The target was a DNA N-6-adenine-methyltransferase, an enzyme that methylates adenine in DNA. Its binding site was a mostly helical surface on which acidic side chains lay beside nonpolar ones, and the starting design was a 63-residue minibinder.

Target sequence: MTENEQKDSWRTPPALFKPLRRKYRFRYDMAASDANHLLPRYFTAEHSALDADWSELKGWKWCNPPYSDPLPWVECAAHGRRTVMLLNQDTSTKWAKLARKTANLIILLDWRIRFIHAVTGEVGPSNNKCQQLIIFDEAPPIGSAQIEIMSEGELREYLNR

Starting binder sequence: QEVRFTEAERRLFFRAYVKLLFPLDPGLSVEEQFRRQAKKRGYSPEEADRLFPRFLIYLERKQ

This is the structural model for those sequences.
Amino acid sequence: MTENEQKDSWRTPPALFKPLRRKYRFRYDMAASDANHLLPRYFTAEHSALDADWSELKGWKWCNPPYSDPLPWVECAAHGRRTVMLLNQDTSTKWAKLARKTANLIILLDWRIRFIHAVTGEVGPSNNKCQQLIIFDEAPPIGSAQIEIMSEGELREYLNR
Amino acid sequence: QEVRFTEAERRLFFRAYVKLLFPLDPGLSVEEQFRRQAKKRGYSPEEADRLFPRFLIYLERKQ
Repeated sequence: MTENEQKDSWRTPPALFKPLRRKYRFRYDMAASDANHLLPRYFTAEHSALDADWSELKGWKWCNPPYSDPLPWVECAAHGRRTVMLLNQDTSTKWAKLARKTANLIILLDWRIRFIHAVTGEVGPSNNKCQQLIIFDEAPPIGSAQIEIMSEGELREYLNR
Repeated sequence: QEVRFTEAERRLFFRAYVKLLFPLDPGLSVEEQFRRQAKKRGYSPEEADRLFPRFLIYLERKQ
């Protein structure tokens, strides 16, 4: 992985983000920059969402955080709710275990997302890992998160319901 | 701002509060977790002594 593939430099492809935005009507981009944000209201490294109480933010939150240390992001979402988070698939880390205990739905994507370069607009390289969507709804789960595996077509159909 | 905490205090207290909600360090008391978070943000032990009673007030309001 090169410096040019830093997670802050890569944008979620519109084909994934647009259906998600339509379903959840995101109000905040929690992990963005002035040069790379998907929504008019956003947090940056300099004004970090990690220093804010997410439960005080009205509306749904979109979060594609840096992948180097996901735990504090999952903690904030688990507390604050109404969040859709995009992370690499994992089951054994502290953050993945917390996500399973506190999220309502985890959608394992069965394809590899190709992110869009925030500066050039070019489609990035094939990803080495598959991603997952982690949905923290208004109320915490009764047990653990439901886990689904979805193709791109199945996800699109789910988001259109 | 209805609470009498500075922005710096609210940031520290929120981070410490979140670590109490999802404890991954089972051997730390409330005070030990708070002091760990204060140290990470550059507060001296003396500053943490003054801030801890204020953190407890913050916690009461979160309930």

The site comprised target Leu50, Asp51, Glu56, Leu71, Pro72, Glu75, Cys76, Ala78, His79 and Leu98 in helices, with Ala52 and Asp53 in a loop. The binder met it mainly through helix 1 and the loop that followed. Each candidate was made from the best design so far, called the parent, and compared with it. All structures and binding effects were model predictions, and experiments might show otherwise.

For the K62V candidate, predicted binding deteriorated. In the parent, Lys62 on binder helix 3 formed salt bridges with target Asp53 and Glu56, whereas with valine the binder could not be placed reliably. A short, uncharged side chain cannot pair with these carboxylates, which probably accounted for the loss. Lys62 was retained.

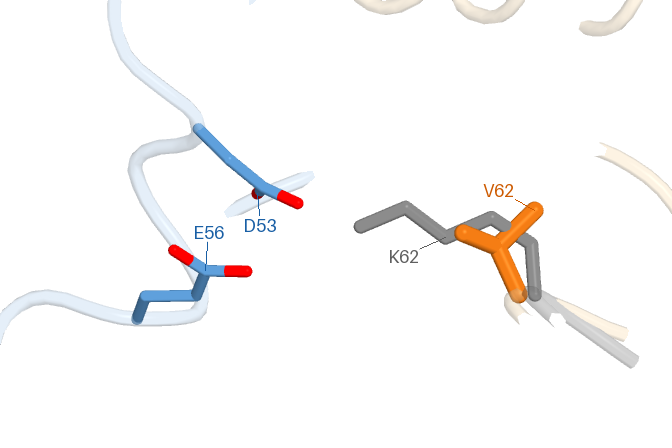
K62V laid onto the parent's pose, with the old side chain in gray, the new one in orange, and target Asp53 and Glu56 in blue. Only one of the repeated predictions is pictured each time, with dashes for its possible hydrogen bonds; the text follows the consensus of the predictions, so the two can differ.

The V18L candidate was predicted to be a stronger binder than the parent. Val18, on binder helix 1, rested against target Glu75, and leucine kept that contact while also reaching Cys76 and His79. The longer nonpolar side chain appeared to fill space that valine had left open. This candidate became the parent.

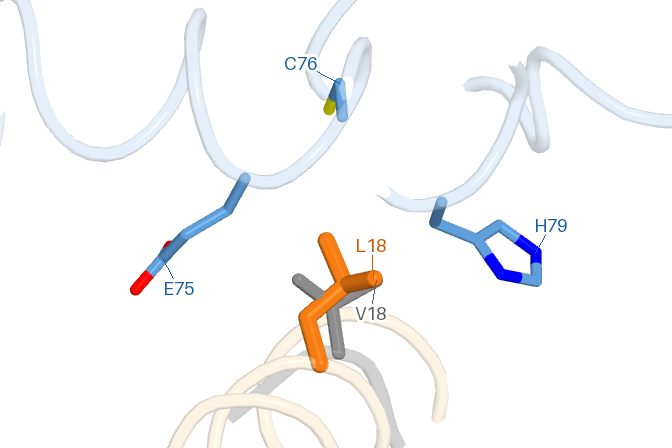
V18L beside target Glu75, Cys76 and His79.

When L21R and K62R were put into the binder together, computed affinity held about level. At binder position 21, on helix 1, packing against target His79 gave way to a hydrogen bond with it. Arg62 kept the salt bridge to target Asp53 that lysine made in this parent and also hydrogen-bonded to His79. The new polar contacts may have offset the lost packing, but the effects could not be separated, and neither change was kept.

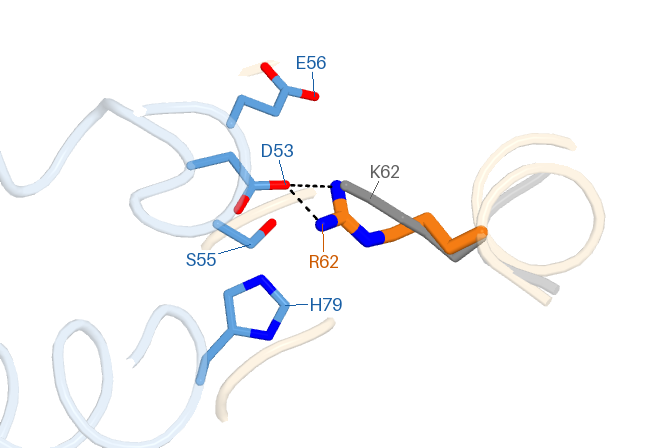
K62R with target Asp53, Ser55, Glu56 and His79.

The R11H candidate looked about equal to the parent in predicted binding. Arginine and histidine at this helix 1 position both lay against target Asp51, suggesting that the contact did not need arginine's length or full positive charge. The parent stayed as it was.

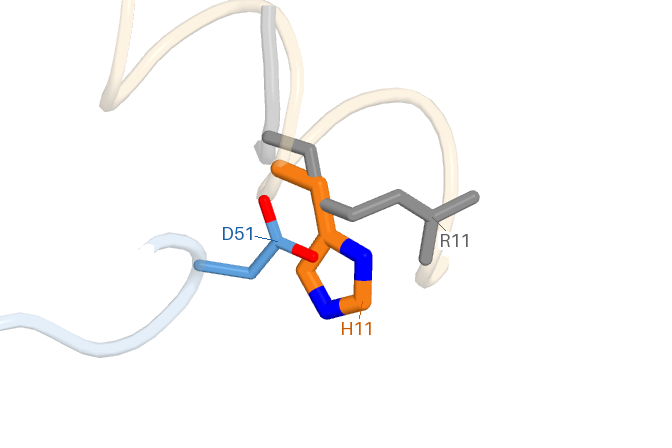
R11H next to target Asp51.

Carrying L18Y, the binder was severely impaired in modelled binding. Binder Leu18 had fitted against target Glu75, Cys76 and His79, but no dependable arrangement of the complex emerged with tyrosine. Its broad, rigid ring may have been hard to accommodate against the target helix. The change was dropped.

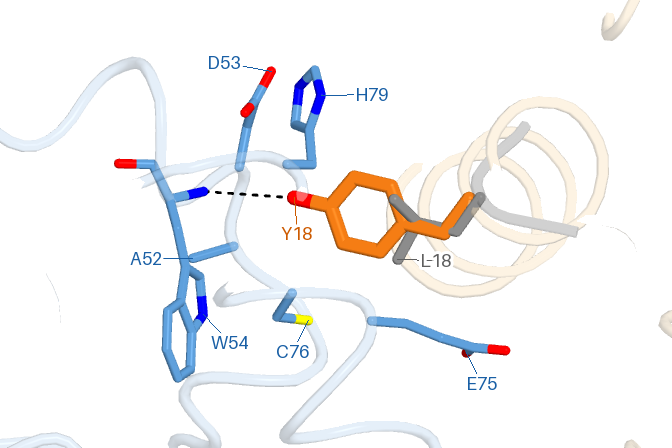
L18Y among target Ala52, Asp53, Trp54, Glu75, Cys76 and His79.

For the candidate combining R15A and R41H, predicted binding deteriorated sharply. Arg15 on binder helix 1 had contacted target Pro72 and formed a salt bridge with Glu75, while Arg41 on helix 2 only grazed target Asp51. The candidate's position on the target was uncertain. Removing positive charge opposite an acidic surface was a plausible cause, although neither change could be singled out, and both were discarded.

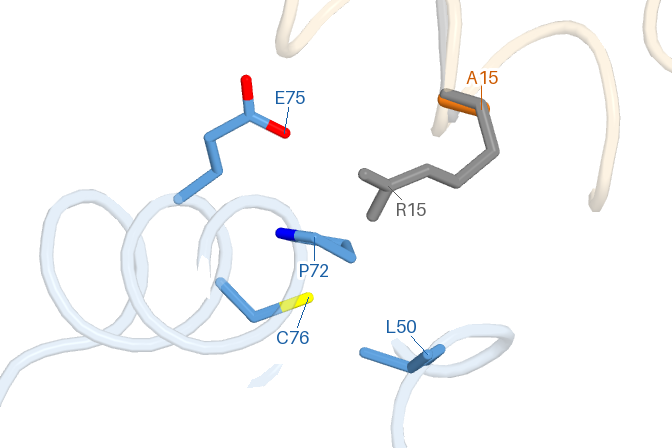
R15A laid onto the parent's pose, with target Leu50, Pro72, Glu75 and Cys76.

The candidate with L18G and F22T was computed to be a far weaker binder than the parent. Binder Leu18 had covered target Glu75, Cys76 and His79, and Phe22, in the loop after helix 1, had spread across Glu75, Ala78, His79, Leu98 and Thr102. The smaller residues gave no well-defined complex. Together they removed much nonpolar surface, and glycine may also have loosened the helix, but their separate shares were unknown. The pair was not kept.

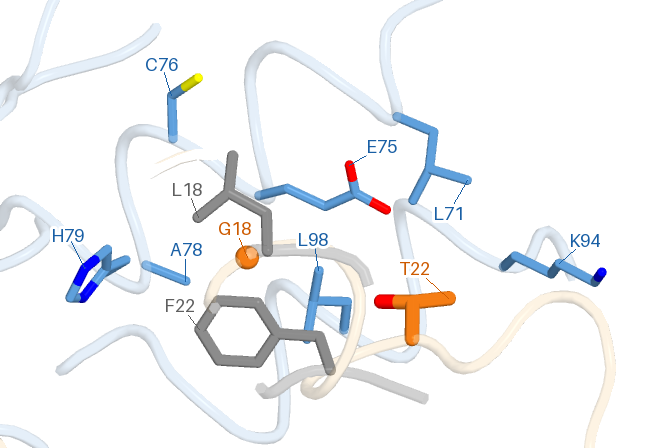
F22T and L18G with target Leu71, Glu75, Cys76, Ala78, His79, Lys94 and Leu98.

When L18K was introduced, predicted affinity fell steeply. Leucine's fit against target Glu75, Cys76 and His79 was not replaced by any reliable binding mode, even with an acidic partner nearby. Lysine may have paid the cost of partly burying its charge without finding enough hydrogen bonds in return. The parent kept Leu18.

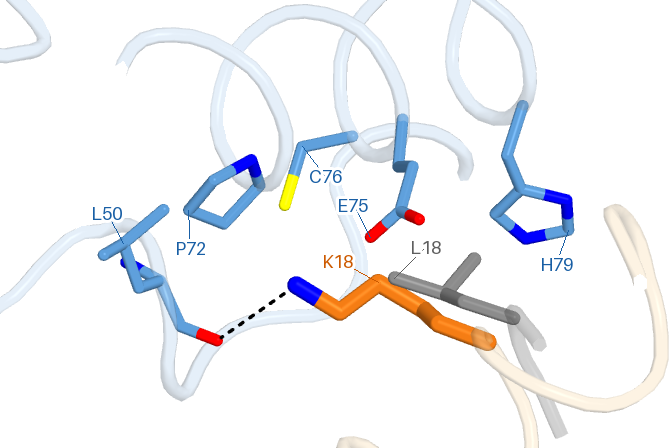
L18K near target Leu50, Pro72, Glu75, Cys76 and His79.

The R11F candidate looked like a step backward in the predictions. Phenylalanine lay against target Asp51 just as arginine had, so the contacts did not explain the decline. Since histidine had been tolerated, a wholly nonpolar ring may simply have been a poorer neighbor for the carboxylate. The change was set aside.

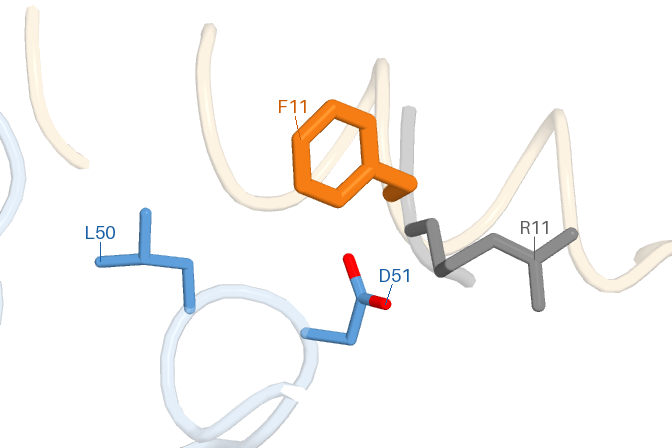
R11F beside target Leu50 and Asp51.

Carrying R11H and L18R, the binder was improved in predicted binding relative to the parent. His11 preserved the contact with target Asp51. Arg18 gave up leucine's contact with target His79 but still lay along Glu75 and Cys76, adding a salt bridge to Glu75 and a hydrogen bond to the Leu50 backbone. Binder Arg15 moved its salt bridge from target Glu75 to Asp51 and settled against Leu50, and binder Lys62 regained its bridge to Glu56. Binder Lys19 lost its packing against target Glu75, as did binder Leu24 against target Lys94.

Because R11H alone had made little difference to the same parent, L18R was the likelier source of the gain. Arginine's flexible stem can pack much as leucine does, while its guanidinium group reaches farther and offers more hydrogen bonds than lysine's amine, which may explain why the two basic residues fared so differently. Both changes were carried forward.

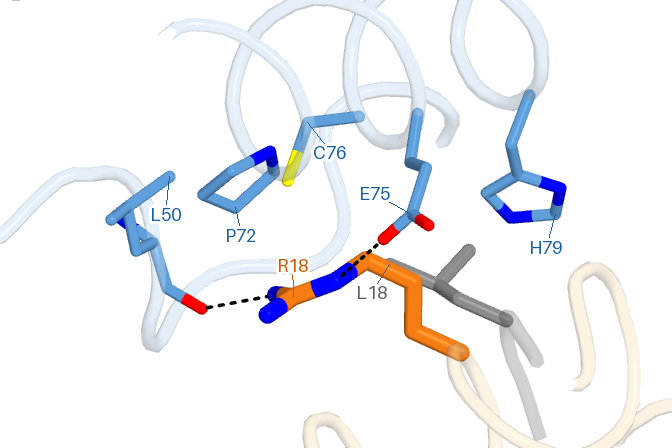
L18R with target Leu50, Pro72, Glu75, Cys76 and His79.

For K62R, now made alone, modelled binding deteriorated. Binder Lys62 bridged to target Asp53 and Glu56 in this parent, whereas arginine paired only with Asp53. Losing the Glu56 bridge was the probable cost, consistent with the level result for the earlier candidate containing K62R, whose parent lacked that bridge. Lysine stayed.

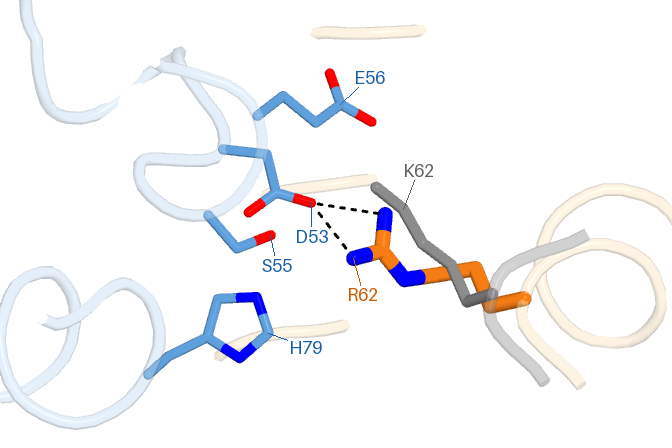
K62R near target Asp53, Ser55, Glu56 and His79.

The L21K candidate was predicted to bind more weakly than the parent. Lysine exchanged leucine's packing against target His79 for a hydrogen bond. Elsewhere, binder Lys19 gained packing against target Glu75, and binder Leu24 against target Leu71 and Lys94, apparently without making up the difference. An exposed hydrogen bond competes with water and may have been worth less than nonpolar cover for the histidine ring. Leu21 was retained.

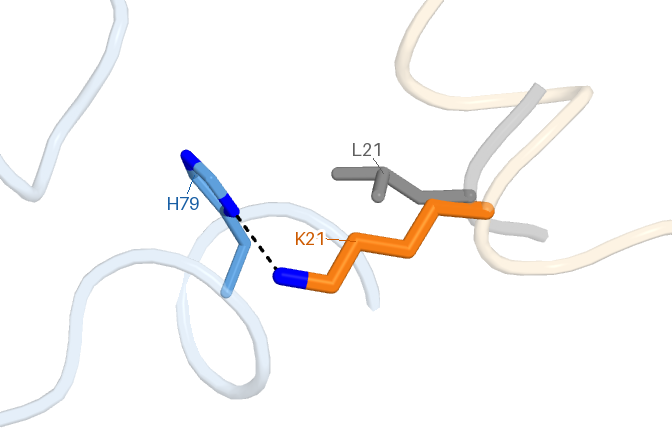
L21K next to target His79.

When R15L was put into the binder, computed affinity fell greatly. Binder Arg15 had rested on target Leu50 and formed a salt bridge with Asp51, and the leucine candidate could not be positioned with confidence. Leucine could offer nonpolar contact but no charge pairing, so the salt bridge probably mattered, in keeping with the earlier loss when alanine was placed here alongside R41H. The change was rejected.

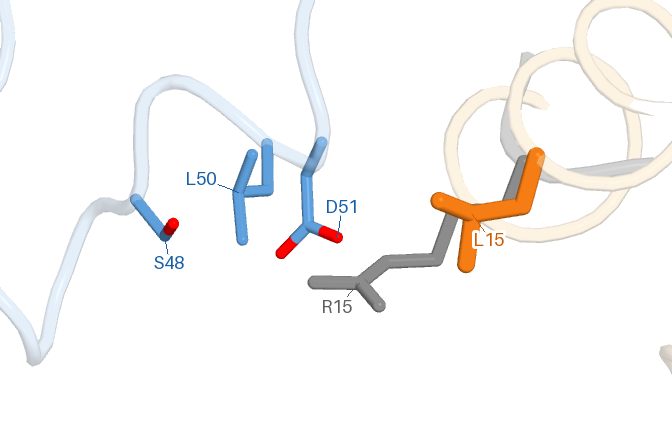
R15L with target Ser48, Leu50 and Asp51.

The K19R candidate looked like an improvement in predicted binding. Lysine and arginine at this helix 1 position both formed a salt bridge with target Glu75, so no new partner accounted for the gain. The planar guanidinium group may have met the carboxylate with better geometry. This candidate became the parent.

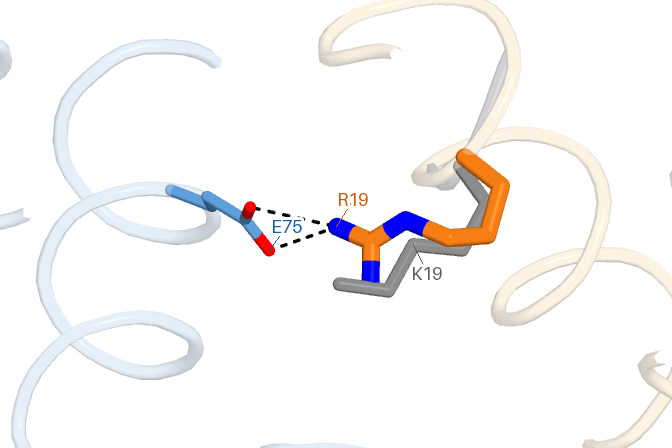
K19R beside target Glu75.

Carrying R19S, the binder was greatly impaired in modelled binding. The salt bridge from binder Arg19 to target Glu75 disappeared, and serine made no consistent contact with the target. A long, positively charged side chain thus seemed necessary to engage the glutamate from this position. Arg19 was kept.

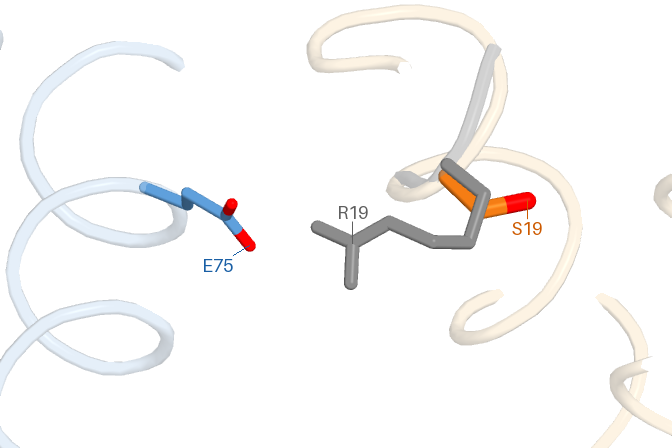
R19S beside target Glu75.

For the F14H candidate, predicted binding deteriorated. Phe14 on binder helix 1 spanned Ala52 and Asp53 in the target loop and Cys76 and His79 in the neighboring helix. Histidine lay against Asp51, Ala52 and Asp53 and hydrogen-bonded to the Ala52 backbone, but no longer touched Cys76 or His79. The polar bond apparently did not replace a nonpolar ring contacting both parts of the site, and Phe14 remained.

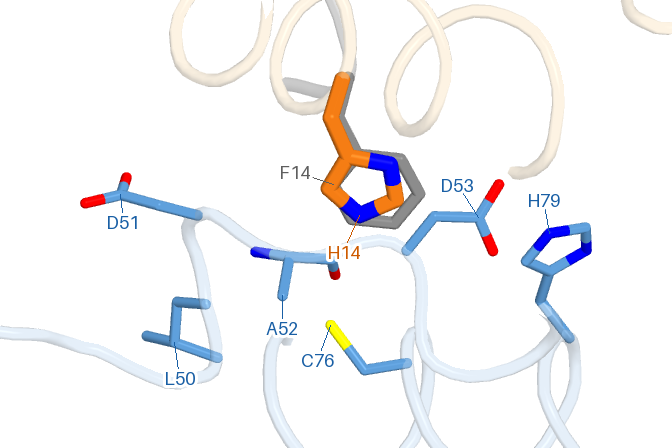
F14H among target Leu50, Asp51, Ala52, Asp53, Cys76 and His79.

The best design overall was the K19R candidate, which differed from the start by R11H, V18R and K19R and was predicted to bind far better than the starting design.

Final binder sequence: QEVRFTEAERHLFFRAYRRLLFPLDPGLSVEEQFRRQAKKRGYSPEEADRLFPRFLIYLERKQ

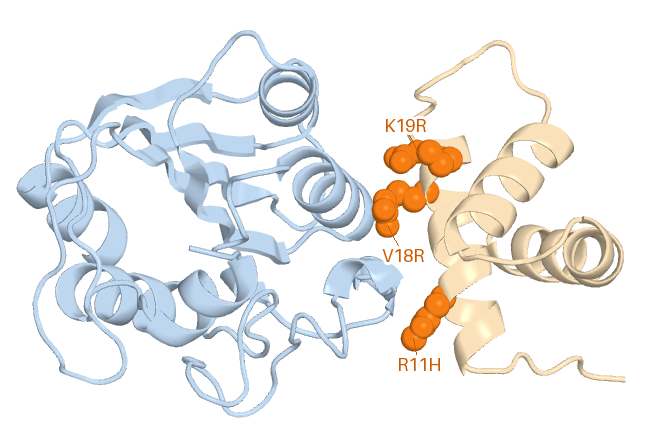
The whole final complex, with the target in pale blue, the binder in pale orange, and the side chains changed by R11H, V18R and K19R as orange spheres.

Taken together, the predictions favored a binder that paired long basic side chains with the target's carboxylates and placed nonpolar ones around His79. The charged part of the interface was carried by binder Arg15 opposite target Asp51, Arg18 and Arg19 opposite Glu75, and Lys62 between Asp53 and Glu56, with binder Arg41 also bridging to Asp51. Charge alone was not enough: arginine was preferred at position 19 and at position 18, where it also reached the target Leu50 backbone, but lysine was preferred at 62. For packing, the predictions favored binder Phe14 across the target loop and helix and Leu21 against His79. Binder Phe22 covered target Glu75, Ala78, His79 and Leu98 but was never changed alone, and binder Tyr17, also against His79, was never varied. Position 11 accepted arginine or histidine.

The predictions argued against uncharged replacements at binder positions 15, 19 and 62, tyrosine or lysine at 18, and phenylalanine at 11. They also disfavored shrinking positions 18 and 22 together, or trading nonpolar packing for a hydrogen bond with histidine at 14 or lysine at 21.